Designing a minibinder against ZapD

A tryptophan on a beta strand was the most distinctive residue of the site studied here on the cell division protein ZapD. Around it lay neighbouring strands, loops and the charged start of a helix. The structures described below were predicted, and every statement about binding was inferred from them rather than measured.

Target sequence: MITYEYPFNERIRTLLRLEDLHERFNFFLHQNHALQHHVALTLVFEMLEVASRSDLKSDLLQELERQKQILAGYREHPNIQKEVLDDVLKEIDQVSAALVNTLGKTGQSIRENEWLMSVRGRTMIPGGACEFDLPSYYAWQHRSTEERYKDIQNWFSPMASLLDAVGLVLRLLRASGVQFKVIAESGSYQQMLQGKVHQMLRIKVEEKSGAIPEASANKYMLWIRFTKQDGDLKPKLLEEDVSCELTLC

Starting binder, 66 residues: SYSEDDDPFMFANGDGVVTVYEDEDGRFSIDEPDLRESLREYLLDNEDYFRDEFGDDYDRIIEFLR

A model of the two together, with the target as the first chain:
Amino acid sequence: MITYEYPFNERIRTLLRLEDLHERFNFFLHQNHALQHHVALTLVFEMLEVASRSDLKSDLLQELERQKQILAGYREHPNIQKEVLDDVLKEIDQVSAALVNTLGKTGQSIRENEWLMSVRGRTMIPGGACEFDLPSYYAWQHRSTEERYKDIQNWFSPMASLLDAVGLVLRLLRASGVQFKVIAESGSYQQMLQGKVHQMLRIKVEEKSGAIPEASANKYMLWIRFTKQDGDLKPKLLEEDVSCELTLC
Amino acid sequence: SYSEDDDPFMFANGDGVVTVYEDEDGRFSIDEPDLRESLREYLLDNEDYFRDEFGDDYDRIIEFLR
């Protein structure tokens, strides 16, 4: 199954972009090669850029508090797994506290590192990070895997609490929706949104189907149609039935 | 920045995800301006489909994206 996630607004789009960058960062950070650690470092710069565009800290704290109030209301129900609920509430408190305790603007210590910013400047130029462009960076790439790992981890650490909050918000958001199965007749599907405000659409399709969703929505309706990649040609609309699973979060 | 009360028109066209917002005065804004031209071309290339979906809002959105 392939899961496609579509944000309904700019806030959720930013969170999904940061989650994606963070997952890629963690993948490359745990590799052994200097070229892979180069990629990990460029992802630190990308996360810094995306995270700096809005008052993300305030938005995340507000959302975590909103979720906490909702979940706390379920504690007294007889069928609730009380230990699981209490663990989630505790995690919300821990993540919120860590985020509140961050000082200054997001990633300010990274931006104040003149050497890192010079490296960032070179990585933004096509072919701009050759050894002759920045010999100090080339020397850094020849350090041991463990030394590079520790350096990158330390440079990323000022954003860690923010990215933890992003991950928690999205996990809670995904858990808030109910998954249901549909068949997109002749490759198209539509449904009413029933006056509810949704943050994200999740579409699961079978990997072997080759079906790639396109979606559109207004406040009343959701429309989905499926396409198929045709080699190097532009995608074509599918005209056959597509089984998929939907979640509105 | 957009108000949470604004009405969203979300498009996920395989070339990006972009939302056009309508405020209470009927004014539009776009949350991903770099995709403005791409979105307009997509809506024009699929005119019949999006006229069925959005009705009169289609023409209003197309004019906004101009």

In the starting model, the binder's first strand paired with a target strand, with backbone hydrogen bonds from binder Met10 and Ala12 to target Ala217 and Ala215. Its second strand lay along target Pro7 to Asn9, and its helices faced target Glu214, Trp223 and Arg225. Each mutant was made from the current lead, the best design up to that point, and compared with it. All mutations were in the binder.

1. T19I + E32R. Thr19, on the second strand, had hydrogen-bonded to the backbone of target Phe8, and Glu32, in a loop, had formed salt bridges with target Arg13 and Arg17. With both mutations in place, the binder was predicted to outperform the starting design, and it became the current lead. Ile19 packed against target Phe8 and Asn9, while Arg32 lay against target Arg13 despite their like charges. Binder Asn13 also reached target Glu214. New nonpolar packing may have outweighed the lost polar bonds, but neither mutation could be credited alone.

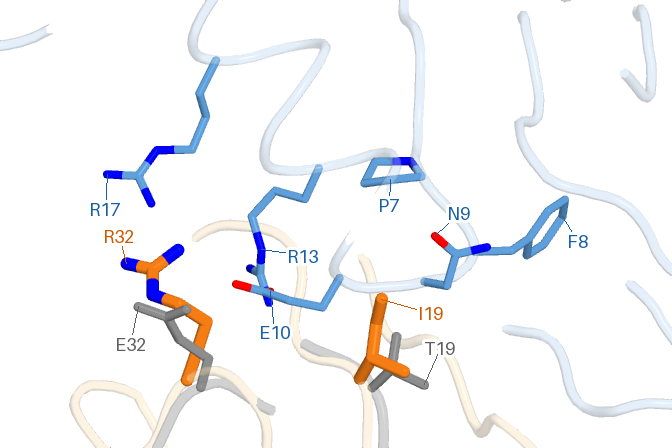
T19I + E32R near target Phe8, Asn9, Arg13 and Arg17, with old side chains in gray, new ones in orange and target residues in blue. Throughout, dashed lines are the polar contacts of just the one model drawn; the description keeps to bonds found in a majority of the models.

2. I19F. Ile19 had rested on target Phe8 and Asn9. All told, the I19F mutant was expected to bind more weakly, and it was set aside. The ring spread across target Pro7 to Glu10 and reached Arg13, but binder Asp7 lost its salt bridge to target Lys219, and binder Asn13 left target Glu214. The larger side chain probably nudged the binder out of its earlier fit.

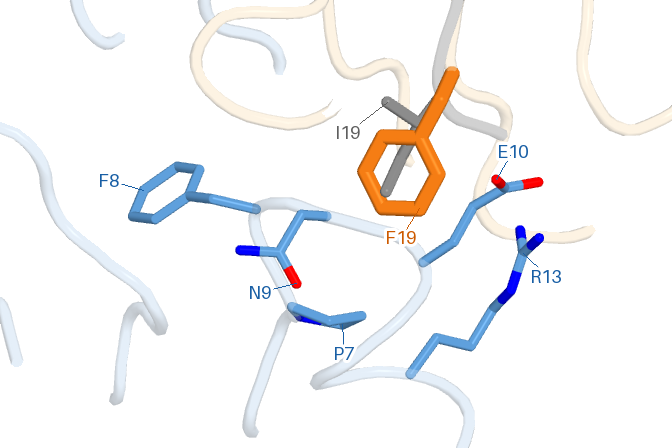
I19F beside target Pro7 to Glu10 and Arg13.

3. M10V. Met10, on the pairing strand, had touched target Phe8 and Ala215 and bonded through its backbone to Ala217. The predicted binding outlook for M10V was neutral, so methionine stayed. Valine no longer reached Ala215 but kept the Phe8 contact and the backbone bond. A branched residue well suited to strands apparently supplied what this position needed.

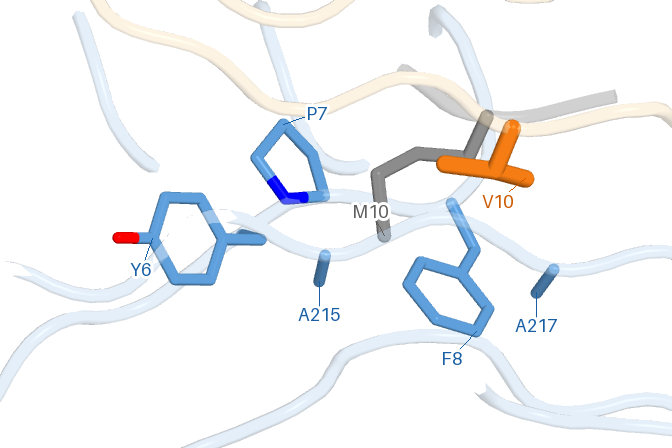
M10V with target Phe8, Ala215 and Ala217.

4. P8W. Pro8, on the first strand, had only grazed target Phe8, Ala217, Asn218 and Lys219. Modelled in complex with the target, the P8W mutant appeared to be a stronger binder, and it became the current lead. Tryptophan settled firmly against those same residues. Its broad ring may have filled spare room, or the strand may have benefited from losing proline, which restricts the backbone and has no amide hydrogen to donate.

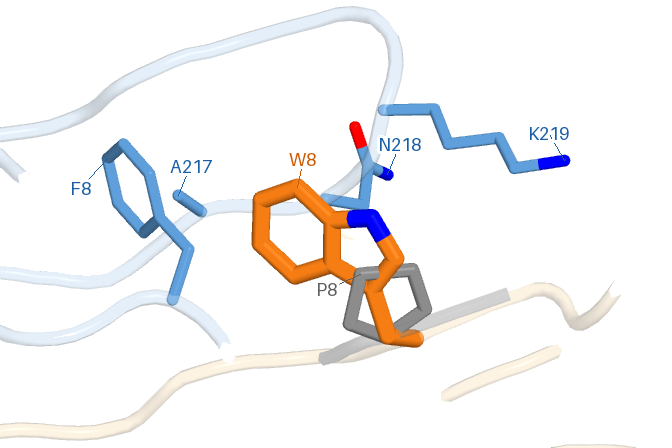
P8W among target Phe8, Ala217, Asn218 and Lys219.

5. D5E. Asp5, in the binder's N-terminal loop, had made only glancing contact with target Lys219. Following D5E, the target was predicted to be bound about as well as by the current lead, and the mutation was not kept. Glu5 formed a hydrogen bond to Lys219 that involved the backbone. On a loop at the edge of the interface, where water competes for polar groups, such a bond was probably worth little.

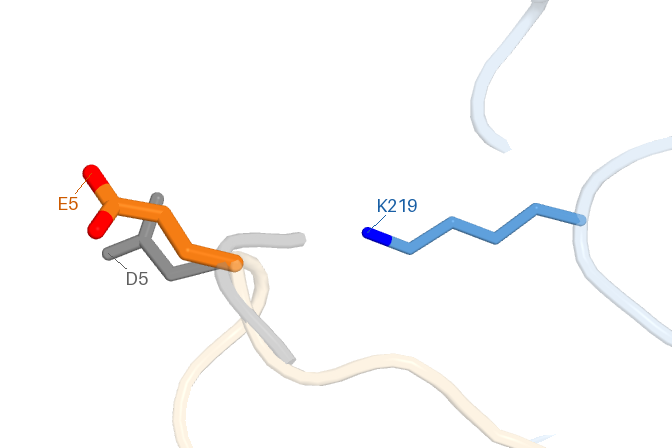
D5E next to target Lys219.

6. F54Q. Phe54, on the second helix, had lain against target Ser216, Asn218 and Trp223. With F54Q in place, the binder roughly matched the current lead in the prediction, and phenylalanine was retained. Glutamine touched only Trp223, while binder Met10 and Phe11 picked up contact with Ser216. That compensation may explain why the aromatic ring proved dispensable.

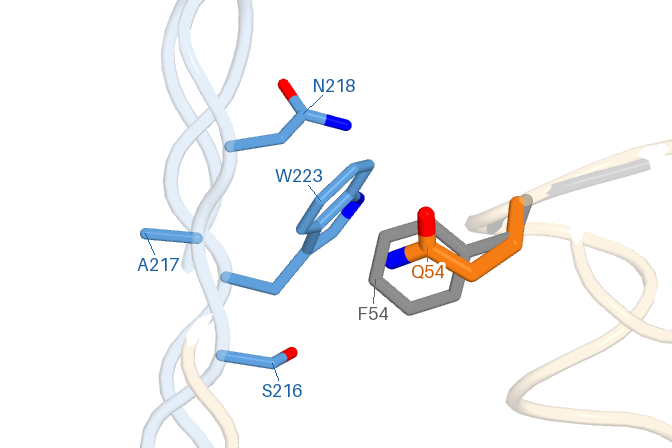
F54Q facing target Ser216 to Asn218 and Trp223.

7. D7E + I19L. Asp7, on the first strand, had formed a salt bridge with target Lys219, and Ile19 had packed on target Phe8 and Asn9. All told, the double mutant was predicted to bind no differently, and neither mutation was carried forward. Glu7 only brushed target Lys219 and Tyr220, whereas Leu19 reproduced the isoleucine contacts. Unless the two effects cancelled, the salt bridge mattered little and either medium-sized aliphatic residue suited position 19.

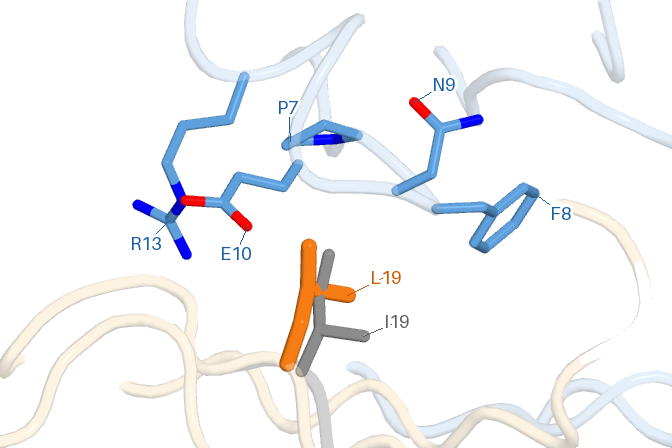
I19L beside target Pro7 to Glu10 and Arg13.

8. W8I. Trp8 had covered target Phe8 and Ala217 to Lys219. The computed binding outlook for W8I was neutral, and the current lead kept its tryptophan. Isoleucine held on to Phe8 alone. The ring's wide reach was therefore unlikely to explain the earlier gain, which more plausibly came from removing proline or from firmer contact with Phe8.

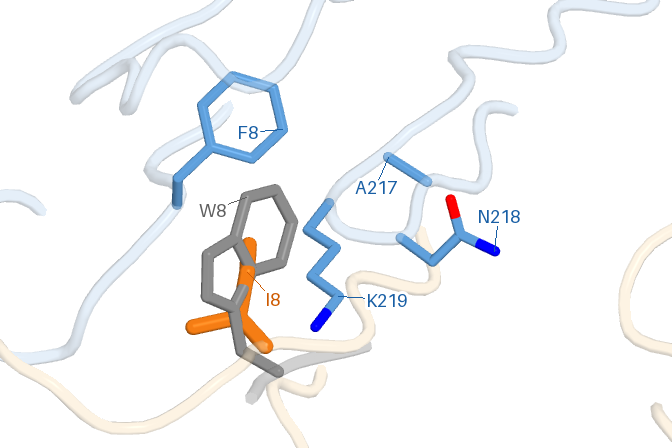
W8I with target Phe8, Ala217, Asn218 and Lys219.

9. E53N. Glu53, on the second helix, had hydrogen-bonded to target Ser216 and leaned on Trp223. In the modelled complex, the E53N mutant seemed a stronger binder, and it became the current lead. Asn53 both packed against Trp223 and hydrogen-bonded to it. Binder Phe54 regained contact with target Ala217, although binder Tyr42 lost its bond to target Arg225. A short, neutral amide probably suited the spot because it could bond to the tryptophan without placing a charge against the ring.

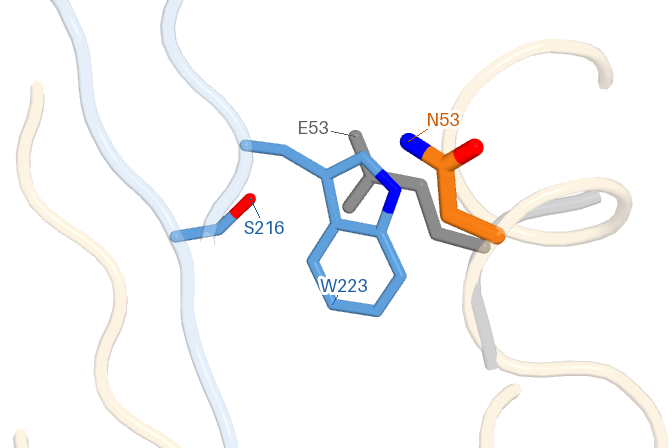
E53N near target Ser216 and Trp223.

10. V18A + N53V. Val18, on the second strand, had scarcely reached target Arg13, while Asn53 had packed on and bonded to target Trp223. Following V18A + N53V, the target was predicted to be bound far more weakly than by the current lead, and both mutations were dropped. Ala18 remained marginal to the interface. Val53 still touched Trp223 but could not hydrogen-bond to it, and binder Phe54 slipped off target Ser216 and Ala217. The missing bond was a likely cause, though valine's poor fit in helices or weaker support of the binder's fold by Ala18 could have contributed.

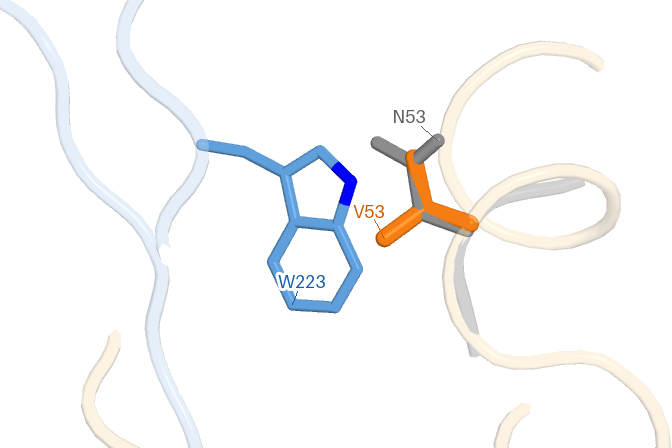
N53V against target Trp223.

11. Y2L. Tyr2, near the binder's N-terminus, had rested on target Glu10. With Y2L in place, the binder was computed to be on a par with the current lead, which stayed unchanged. Leucine lay against target Arg11 and Asp59 instead. The end of the chain seemed able to exchange one surface contact for another at little cost.

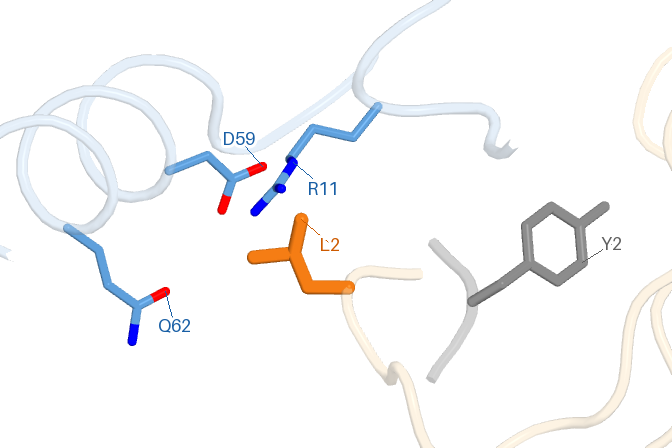
Y2L near target Arg11, Asp59 and Gln62, with the old binder laid onto the new pose.

12. F11W. Phe11, within the pairing strand, had packed against target Ser216. All told, the F11W mutant was expected to bind more weakly, and it was discarded. Tryptophan kept the same partner, while binder Asn13 lost target Glu214 and binder Asp7 packed against target Lys219. The bulkier ring may have disturbed the strand's seating, but the contacts offered no clear explanation.

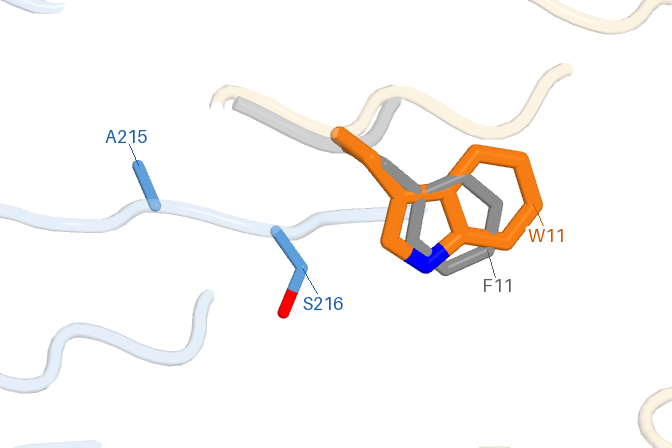
F11W alongside target Ala215 and Ser216.

13. N53A. Asn53 had met target Trp223 through both packing and a hydrogen bond. The predicted binding outlook for N53A was negative, so asparagine stayed. Alanine kept the packing without the bond, and binder Phe54 again left target Ser216 and Ala217. Since alanine is favorable in helices, this single mutation pointed to the amide's interaction with Trp223 as the thing missed. It did not establish why V18A + N53V had fallen further.

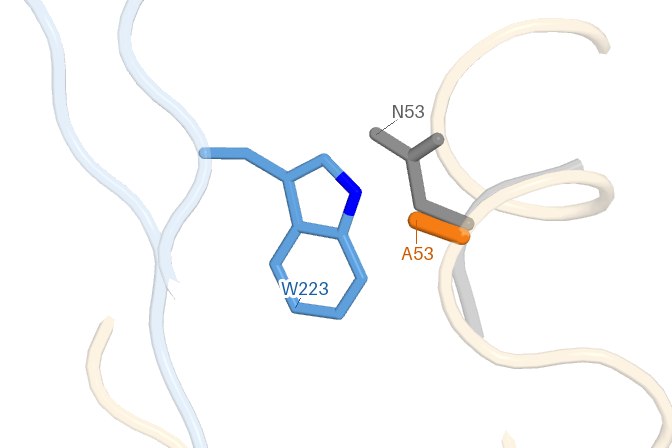
N53A against target Trp223.

14. Y49W. Tyr49, on the second helix, had lain against target Arg225. Modelled with the target, the Y49W mutant appeared to be a far weaker binder, and it was not carried forward. Trp49 gave up Arg225, packing on target Trp223 and hydrogen-bonding to Gln190 instead, while binder Phe54 lost target Ser216 and Ala217. An aromatic ring can pair favorably with arginine's flat, charged group. The larger ring probably sacrificed that pairing and crowded the helix's fit around Trp223.

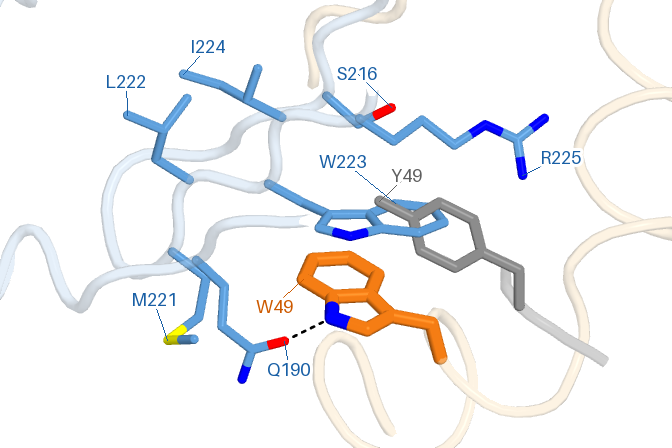
Y49W among target Gln190, Ser216, Trp223 and Arg225.

15. D5L + D7E. Asp5 had lain at the fringe of target Lys219, and Asp7 had formed a salt bridge with it. Following D5L + D7E, the target was expected to be bound about as well as before, and the current lead was retained. Leu5 found no lasting partner, and Glu7 moved to target Asn9. Binder Glu4 lost its salt bridge to target Arg11, and binder Trp8 left target Phe8 and Ala217, while binder Phe9 and Phe11 gained contacts along the target strand. The N-terminal segment evidently could rearrange with little net effect.

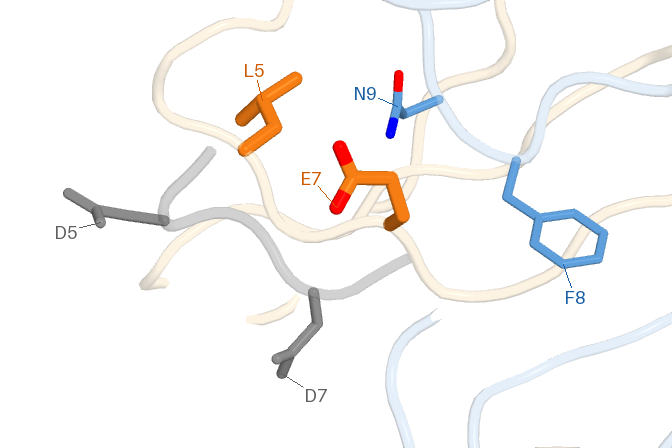
D5L + D7E near target Phe8 and Asn9, with the old binder laid onto the new pose.

16. E4V. Glu4, in the N-terminal loop, had packed on target Arg11 and formed a salt bridge with it. With E4V in place, the binder was predicted to match the current lead, and glutamate was kept. Valine made no persistent contact with the target. The salt bridge had probably added little, as is common for charge pairs exposed to water.

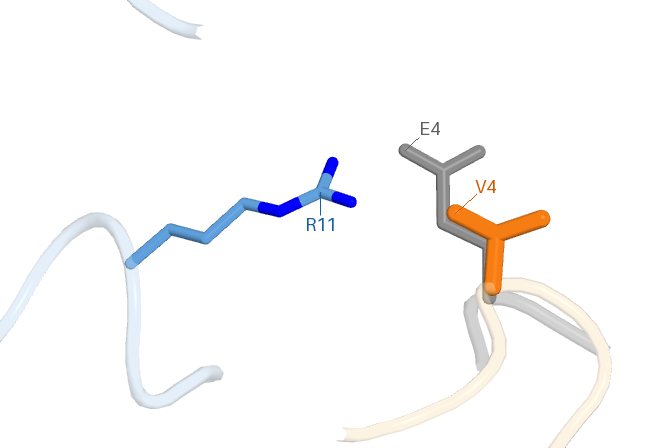
E4V near target Arg11.

17. V17L. Val17, on the second strand, had touched target Pro7 and made a backbone hydrogen bond to target Arg13. All told, the V17L mutant was computed to bind no differently, and valine stayed. Leucine preserved both interactions and reached target Tyr6, but binder Ala12 lost its packing on target Ala215. One small contact seemed to have been traded for another.

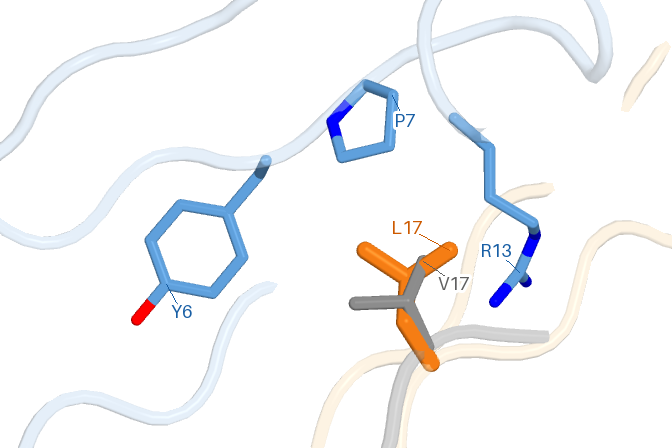
V17L with target Tyr6, Pro7 and Arg13.

The best design overall came from mutant 9 and carried P8W + T19I + E32R + E53N. It was predicted to bind far better than the starting design, and its interface was modelled with confidence.

Final binder: SYSEDDDWFMFANGDGVVIVYEDEDGRFSIDRPDLRESLREYLLDNEDYFRDNFGDDYDRIIEFLR

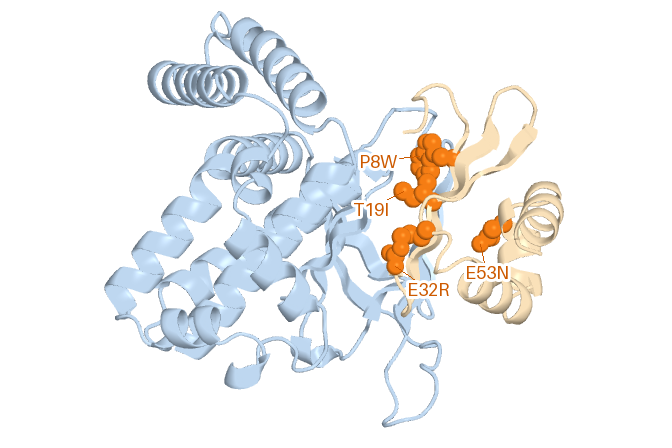
The whole final complex, with the target in pale blue, the binder in pale orange and side chains that differ from the start as orange spheres.

Taken together, the predictions favored a binder that paired its first strand with target Ala215 to Ala217, through the backbone of positions 10 and 12, and set a helix against target Trp223 and Arg225. The helix held the clearest preferences: a neutral amide at position 53, where asparagine could hydrogen-bond to Trp223, and tyrosine rather than tryptophan at position 49, against Arg225. Near target Phe8, the models favored tryptophan or isoleucine over proline at position 8 and a medium-sized aliphatic residue at position 19. Arg32 was accepted beside target Arg13, but its own contribution was never isolated.

The predictions tolerated the substitutions tried at binder positions 10, 17 and 54 and along the N-terminal segment, where salt bridges seemed to count for little. They argued against small nonpolar residues at position 53 and against larger rings, namely phenylalanine at 19 and tryptophan at 11 or 49, even when those rings touched more of the target.